# Side-chain swaps in a helical minibinder against MobB

The starting design is a 69-residue minibinder whose two helices, joined by a short loop, lie against a helical region of the mobilization protein MobB from Thiomonas sp. X19.

Target sequence: MAKRTRIVNCKVTEQELARIRHLADAAMTTTSGYLRSVALSEDVRLRRMTALQAELRKLGGLQKHLATLHDWTPEQRRQFDCVRQTLIDTAKLVQEAVHAR

Starting design: MSPEEREAYKKVVVAKINARHAKVKANVKSLQDEAKEEGAPEEAIELLEELDKLGDKFFALQVSIVRNS

The two are predicted to dock like this:
């Protein structure tokens, strides 16, 4: 697997940079990773990673709502955190596997 | 990495994803059982069902991403 050793530069406006950063964050990747993915026409993978981010946002809202509905014990709150952290850690595992060099 | 090595690697990653999914399912099941025993409001029980479904969707997406990478 080849290491990434080359740099491609382009100049962007401040507004373009902000938009690119927003899109990269929504796709759960770095700015450079996002630009590379789009430039190489990896559209299906990008769409699936974006869907994964959407599911993580739903998780956050759902757990916040659950916290208001019942007097959860500290152990149960740790169980909610464990679920969330496992999903986040697994997403990182998947990102690493997809970008394995 | 050869195509064969990459497919073997993907299988290892999918196995790790599935193991983590099983842990999440068990954790959510424990929360569901405890919530019902404690008499939690119906809305909380319904949201725990949504959490379980969300987890299933999440892990299915993760497996799909790896298999199609």
């Amino acid at each position: 697997m080849a290491k990434r050793t080359r740099i491609v530069n382009c100049k962007v406006t401040e507004q373009e940079l902000a938009r690119i950063r927003h899109l990269a964050d929504a796709a759960m990747t770095t700015t450079s990773g996002y630009l590379r993915s789009v430039a190489l026409s990896e559209d299906v993978r990008l769409r699936r990673m974006t869907a994964l981010q959407a599911e993580l946002r739903k998780l956050g809202g759902l757990q916040k709502h659950l916290a208001t509905l019942h007097d959860w014990t500290p152990e149960q709150r740790r169980q909610f955190d464990c679920v969330r952290q496992t999903l986040i850690d697994t997403a990182k595992l998947v990102q690493e596997a997809v970008h394995a060099r | 990495m050869s195509p064969e090595e990459r497919e073997a690697y993907k299988k290892v990653v999918v196995a790790k994803i599935n193991a983590r999914h099983a842990k999440v399912k068990a954790n959510v099941k424990s929360l569901q059982d405890e919530a019902k025993e404690e008499g939690a409001p119906e809305e909380a029980i319904e949201l725990l069902e949504e959490l379980d479904k969300l987890g299933d969707k999440f892990f299915a997406l993760q497996v799909s991403i790896v298999r199609n990478s």

All structures here are computer models, and every effect on binding is predicted from those models rather than measured.

The binder's first helix follows the target from Ala97 back to Gln76, presenting Val13, Ile17 and Leu31 as nonpolar contacts and Ser30, Glu34 and Glu38 as hydrogen-bonding groups. Its loop sits by the target's His70. Its second helix returns along the target from Leu69 to Arg48, with leucines and phenylalanines facing a largely hydrophobic surface. Each step alters the running best, which at first is the starting design.

## Step 1: Ser30 to Thr

With Ser30 swapped to Thr in the first helix, the design is expected to bind about as well as before. Serine forms a hydrogen bond with the target's Gln79, whereas threonine, which keeps the hydroxyl and adds a methyl group, only grazes it. Elsewhere, the binder's Tyr9 reaches target Ala100 and its Leu51 leaves target Phe80. The hydrogen bond appears dispensable, and the starting design remains the running best.

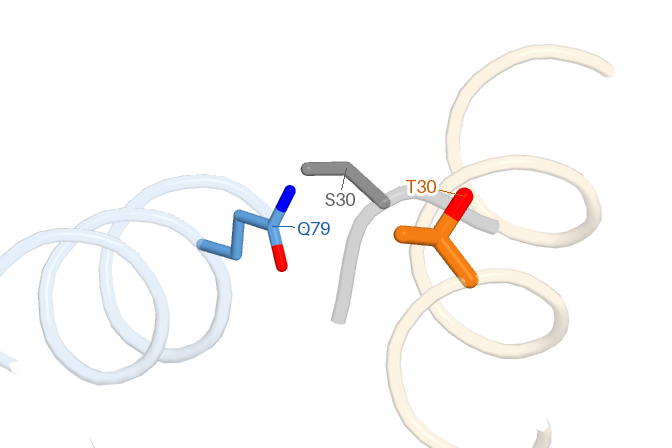
Ser30 to Thr beside target Gln79, with the old side chain in gray, the new one in orange and target residues in blue. Dashes in these pictures mark polar contacts in a single prediction; only those that persist from model to model count as bonds in the text.

## Step 2: Gln62 to Arg and Asn68 to Trp

Swapping Gln62 to Arg and Asn68 to Trp, both in the second helix, gives what is expected to be a much weaker binder. Gln62 normally lies among the target's Leu52, Thr90 and Val94, and Asn68 rests against target Arg48. The variant cannot be placed reliably on the target. A long, charged arginine may fit poorly in that mostly nonpolar site, but the bulky tryptophan could also be responsible. Neither swap is kept.

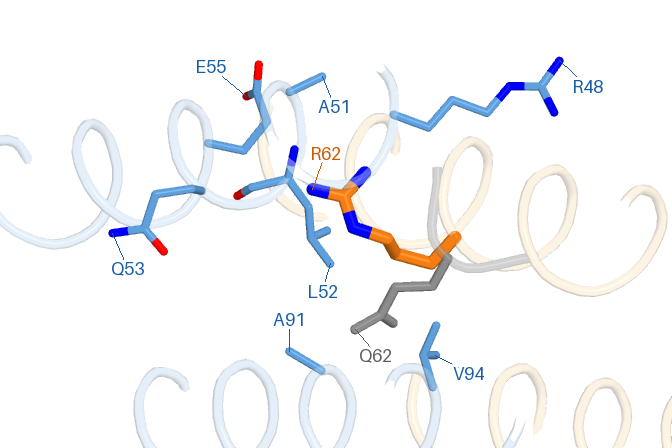
Gln62 to Arg, overlaid on the running best's pose, near target Leu52, Glu55, Ala91 and Val94.

## Step 3: Ser30 to Leu and Glu43 to Trp

Ser30 becomes Leu and Glu43 becomes Trp, and a far weaker binder is expected. Glu43, early in the second helix, hydrogen-bonds to the target's His65 and touches its Leu69, while Ser30 bonds to target Gln79. Both swaps replace a polar group with a larger hydrophobic one, and the model finds no dependable binding arrangement. The tolerance of Thr30 makes position 43 a plausible cause, although leucine is a bigger change than threonine. The pair is dropped.

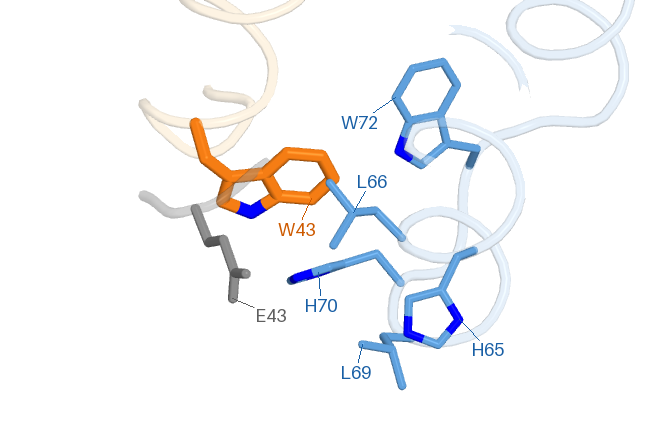
Glu43 to Trp with target His65, Leu66, Leu69, His70 and Trp72.

## Step 4: Leu31 to Glu

The swap of Leu31 to Glu is expected to make the design a much weaker binder. From the first helix, leucine nestles against the target's Gln76, Gln79 and Phe80, but with glutamate the complex has no well-defined placement. Burying a carboxylate beside an aromatic ring means stripping away water with no opposite charge to compensate, which probably contributes. Leucine stays.

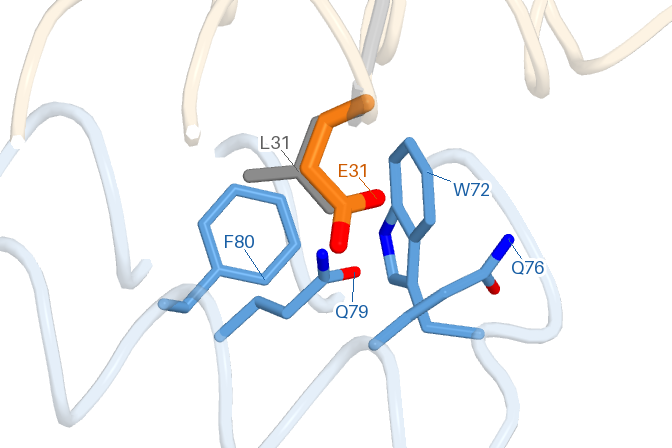
Leu31 to Glu, overlaid on the running best's pose, with target Trp72, Gln76, Gln79 and Phe80.

## Step 5: Asn68 to Ser

Changing Asn68 to Ser leaves predicted binding essentially unchanged. Near the binder's C-terminus, asparagine leans on the target's Arg48, and the smaller serine forms a hydrogen bond with it instead. The binder's Tyr9 also picks up target Ala100. A hydrogen bond at the edge of an interface competes with water, which may be why this one brings no clear gain. The starting design is retained.

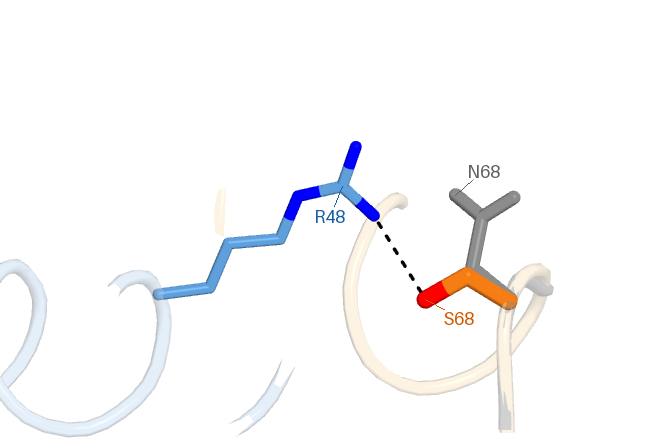
Asn68 to Ser next to target Arg48.

## Step 6: Val28 to Ile and Glu50 to Asp

With Val28 swapped to Ile and Glu50 to Asp, the design is expected to be a stronger binder. In the first helix, isoleucine only brushes the target's Val83, as valine does. In the second, the shorter aspartate settles against target Leu62, which glutamate hardly reaches.

Elsewhere, the binder's Lys57 gains a salt bridge with target Glu55, its Tyr9 meets target Ala100, and its Ser30 gives up the hydrogen bond to target Gln79. The benefit may come from a small adjustment in how the helices sit, but it cannot be assigned to either swap alone. Both are carried forward in the new running best.

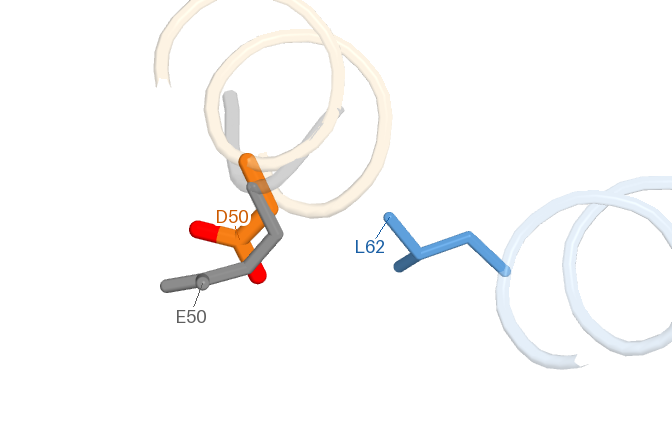
Glu50 to Asp beside target Leu62.

## Step 7: Ala40 to Thr and Phe59 to Thr

A much weaker binder is expected when Ala40 and Phe59 both become Thr. In the loop, Thr40 keeps alanine's contact with the target's His70, although the binder's Glu38 loses its hydrogen bond to that histidine. In the second helix, Phe59 covers target Leu87 and Thr90, whereas the small, polar threonine makes no lasting contact. Losing this hydrophobic cover is a likely cause, though the loop change may share the blame. Both swaps are discarded.

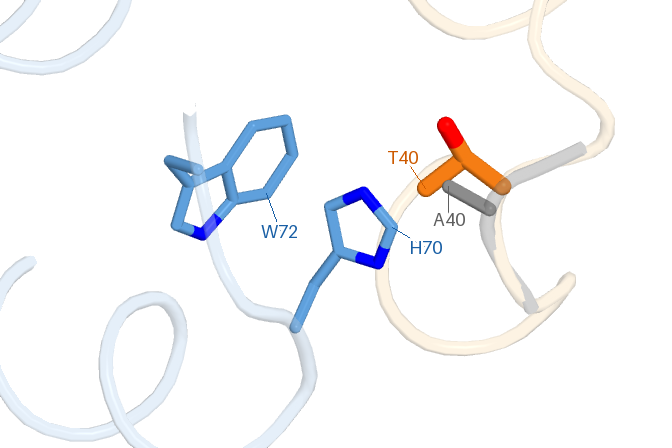
Ala40 to Thr near target His70 and Trp72.

## Step 8: Val13 to Ala

Trimming Val13 to Ala is expected to yield a far weaker binder. Valine, early in the first helix, rests against the target's Ala97, and without it the model cannot settle on a bound position. Alanine suits a helix well, so the loss more likely reflects missing nonpolar bulk opposite a very small target side chain. Valine is kept.

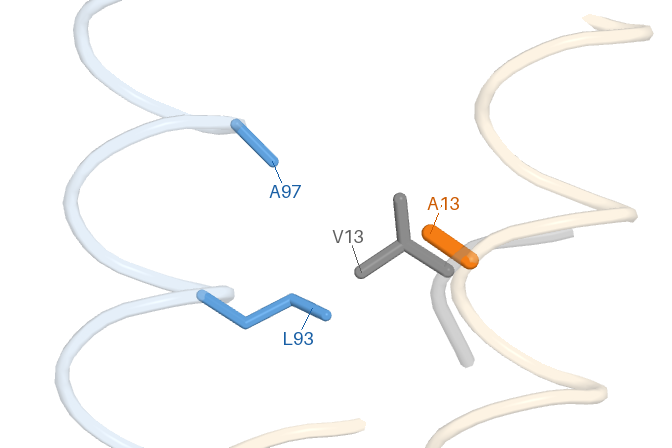
Val13 to Ala facing target Leu93 and Ala97.

## Step 9: Glu38 to Pro and Leu48 to Val

Glu38 to Pro, combined with Leu48 to Val, produces a design expected to be a much weaker binder. Glu38 closes the first helix with hydrogen bonds to the target's His70 and Gln76, and Leu48 extends from the second helix to target Leu66 and Phe80. No trustworthy complex emerges for the variant. Proline cannot make those bonds and constrains the backbone, while valine has less reach than leucine, so either could be responsible. The running best stands.

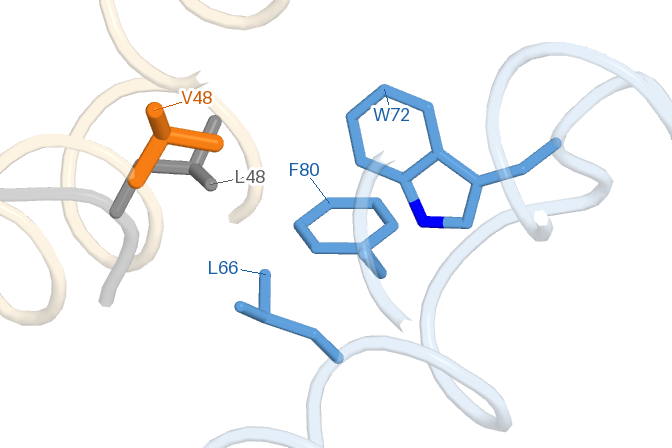
Leu48 to Val with target Leu66, Trp72 and Phe80.

## Step 10: Asn68 to Ser

Asn68 is swapped to Ser again, now alongside Ile28 and Asp50, and this time the design is expected to be a weaker binder. Asparagine here only skims the target's Arg48, and serine skims target Arg45 and Arg48 without the hydrogen bond of step 5. The binder's Ser30 regains its bond to target Gln79, but its Val24 and Leu51 lose target Leu87 and Phe80, respectively. The local contacts do little to explain the decline, and the swap's effect seems to depend on the rest of the design. Asparagine remains.

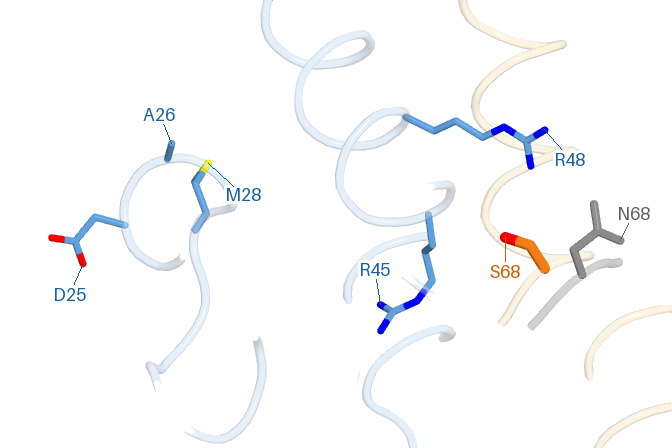
Asn68 to Ser with nearby target residues, including Arg45 and Arg48.

## Step 11: Glu34 to Phe

Replacing Glu34 with Phe is expected to leave a far weaker binder. Glutamate, late in the first helix, accepts a hydrogen bond from the target's Gln76, and the phenylalanine variant has no convincing position on the target. The ring cannot replace that bond and may crowd a polar patch near the target's loop. The swap is not adopted.

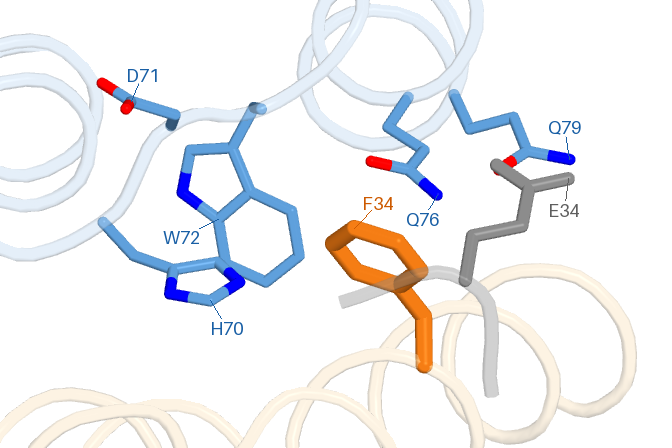
Glu34 to Phe near target His70, Trp72, Gln76 and Gln79.

## Step 12: Leu31 to Gln and Ser64 to Thr

The design carrying Leu31 to Gln and Ser64 to Thr is expected to be a much weaker binder. Gln31 still touches the target's Phe80 but lacks leucine's contacts with target Gln76 and Gln79. Position 64, in the second helix, has no persistent target contact with either side chain.

The binder's Asn27 and Pro41 gain contacts, while its Val24, Leu51 and Lys57 lose some. Together with step 4, this points to position 31, although the threonine is not tested alone. Neither swap carries over.

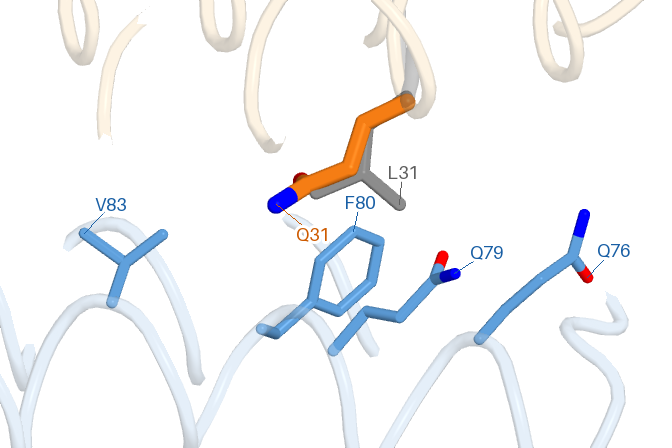
Leu31 to Gln with target Gln76, Gln79, Phe80 and Val83.

## Step 13: Leu31 to Met

When Leu31 becomes Met, the expectation is a far weaker binder. Methionine keeps the contacts with the target's Gln79 and Phe80 but misses its Gln76. The binder's Leu48 also comes away from target Phe80, and its Val24 from target Leu87, while new contacts form at binder Ser30, Pro41 and Ala44. Since methionine is nonpolar and similar in size, the site seems to need leucine's branched shape as well as its hydrophobicity. Leucine is retained.

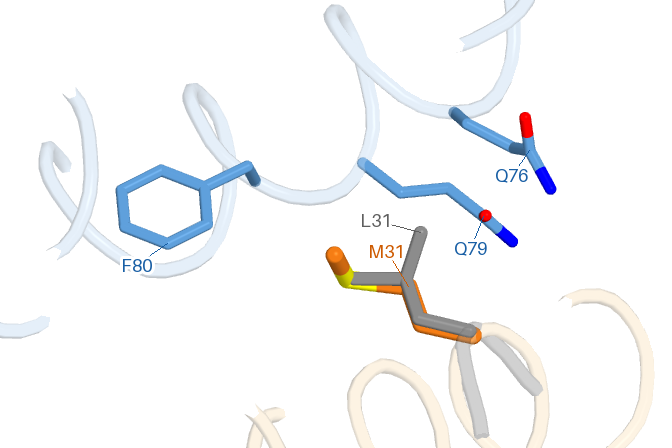
Leu31 to Met against target Gln76, Gln79 and Phe80.

## Step 14: Leu31 to Val

Leu31 to Val is expected to give a much weaker binder. Where leucine spans the target's Gln76, Gln79 and Phe80, valine leaves the model unsure of how the proteins meet. Valine is shorter, branches next to the backbone and is less favorable in a helix. All the replacements tried here are consistent with a site that needs a nonpolar group of leucine's particular length and shape. The running best is unchanged.

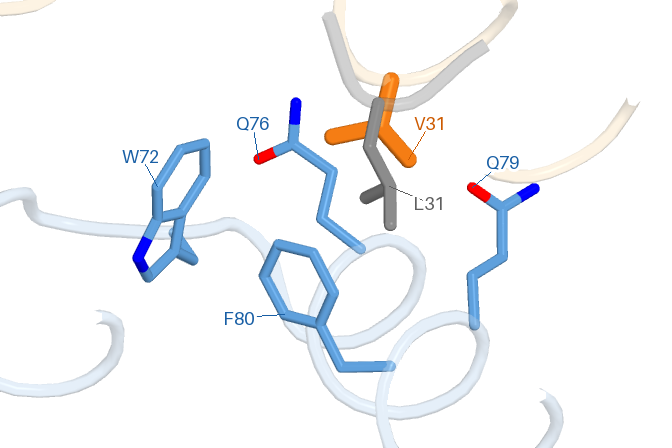
Leu31 to Val with target Trp72, Gln76, Gln79 and Phe80.

## Step 15: Ile17 to Thr

Swapping Ile17 to Thr in the first helix results in what is expected to be a far weaker binder. Isoleucine lies against the target's Thr90 and Val94, whereas threonine reaches only Thr90. The binder's Ser30 recovers its hydrogen bond to target Gln79, evidently without compensating. A smaller side chain bearing a hydroxyl probably suits this largely hydrophobic stretch poorly, and isoleucine stays.

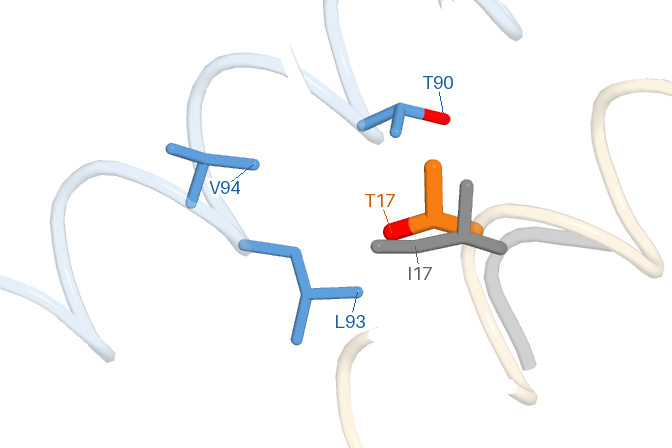
Ile17 to Thr near target Thr90, Leu93 and Val94.

## Step 16: Lys57 to Pro

With Pro in place of Lys57, a much weaker binder is expected. Lysine lies along the target's Glu55 and forms a salt bridge with it, despite the like charge of target Lys58 nearby. Proline holds no steady contact, and other contacts shift, with the binder's Val24 and Leu51 losing target Leu87 and Phe80. Proline also lacks the backbone NH that the middle of a helix needs, so the cost may reflect distortion of the second helix as well as the lost charge pair. Lysine is kept.

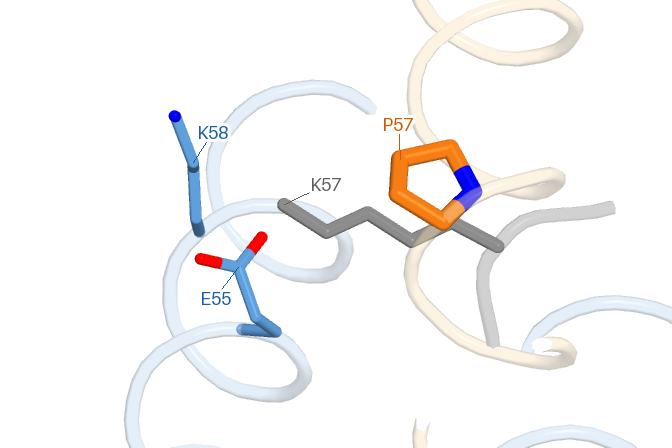
Lys57 to Pro beside target Glu55 and Lys58.

## Step 17: Tyr9 to Glu and Glu43 to Phe

Tyr9 changes to Glu and Glu43 to Phe, and the design is expected to be a far weaker binder. Tyr9 covers the target's Ala97 and Ala100 at one end of the interface, while Glu43 bonds to target His65 and touches Leu69 at the other. The variant's placement is too uncertain to show new contacts. Putting a charge against two alanines and removing a hydrogen bond could each do harm. As in step 3, the aromatic at position 43 comes with a second swap, so its role is unresolved. Both are dropped.

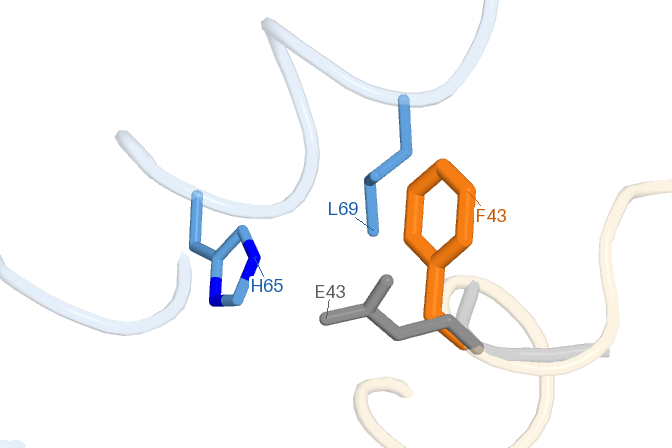
Glu43 to Phe, overlaid on the running best's pose, with target His65 and Leu69.

## Step 18: Phe58 to Val

The swap of Phe58 to Val is expected to make a stronger binder. From the middle of the second helix, phenylalanine contacts the target's Leu52, Leu56 and Leu87. Valine keeps Leu87, gives up the other leucines and touches target Glu55.

Other residues of that helix gain contacts: Leu51 with target Leu59, Leu54 with target Glu55, and Ile65 with target Leu52. The first helix loses some, as Ile17 leaves target Val94, Val24 leaves target Leu87, and Arg20 loses a hydrogen bond to the backbone of target Asp89. Removing the large ring plausibly lets the second helix seat more closely. The lost Val94 contact also suggests that step 15 reflects more than that contact alone. Val58 joins Ile28 and Asp50 in the new running best.

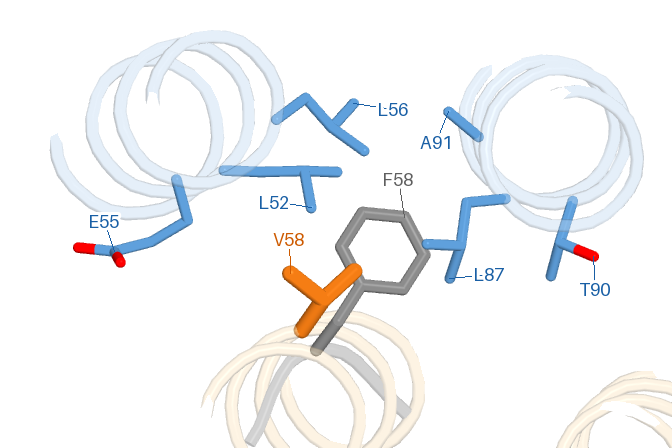
Phe58 to Val among target Leu52, Glu55, Leu56 and Leu87.

## Step 19: Leu54 to Asn and Ser69 to Trp

Leu54 to Asn, together with Ser69 to Trp, gives a design expected to be a much weaker binder. In the second helix, leucine lies against the target's Glu55, Lys58 and Leu59, whereas asparagine keeps only Leu59 and adds Leu62. At the C-terminus, tryptophan retains serine's contact with target Val98, hydrogen-bonds to its backbone and reaches target Arg45.

The binder's Pro41 and Val58 gain contacts, but its Leu47 and Leu51 lose target Leu69 and Leu62, and its Arg6 loses a bond to the backbone of target Ala97. A polar amide among leucines may cost more than the terminal contacts return, though the two effects cannot be separated. Neither swap is kept.

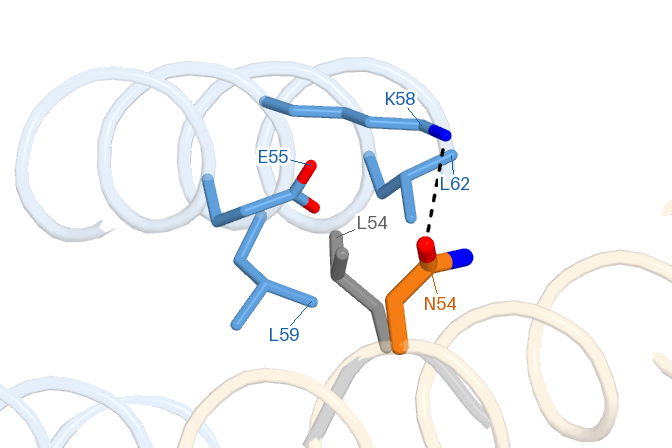
Leu54 to Asn with target Glu55, Lys58, Leu59 and Leu62.

## The final design

The best design overall is that of step 18, which carries Val28 to Ile, Glu50 to Asp and Phe58 to Val. It is expected to be a much stronger binder than the starting design, and its interface is modelled with confidence.

Final design: MSPEEREAYKKVVVAKINARHAKVKANIKSLQDEAKEEGAPEEAIELLEDLDKLGDKVFALQVSIVRNS

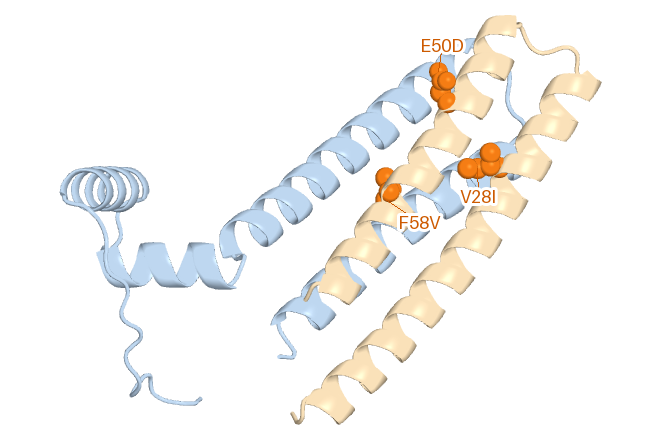
The whole final complex, with the target in pale blue, the binder in pale orange and the side chains that differ from the start as orange spheres.

## What MobB wants from a binder

The predictions favor a long hydrophobic face with closely fitted side chains. On the binder's first helix, the clearest preferences are for leucine at 31, against the target's Gln76, Gln79 and Phe80, and for enough nonpolar bulk at Val13 and Ile17, opposite target Leu93, Ala97 and Thr90. On the second helix, the smaller valine is favored over phenylalanine at 58, by target Leu87. The binder's Leu48, Leu54 and Phe59 also appear worth keeping, although they are altered only in paired swaps.

Around that face, the predictions favor polar residues with defined partners: binder Glu34 with target Gln76, and binder Lys57 with target Glu55. Less directly, they support binder Glu38 and Glu43 near target His70 and His65, and the neutral Gln62 by target Leu52 and Val94. Ile28 and Asp50 are favored as a pair, while the hydrogen bond from binder Ser30 appears optional.

The predictions weigh against polar or charged groups at the nonpolar contacts, aromatic rings in place of the hydrogen-bonding glutamates, and proline within the helices. Even a conservative swap at binder position 31 is disfavored, and extra contacts at the binder's C-terminus bring no predicted gain in the variants tried.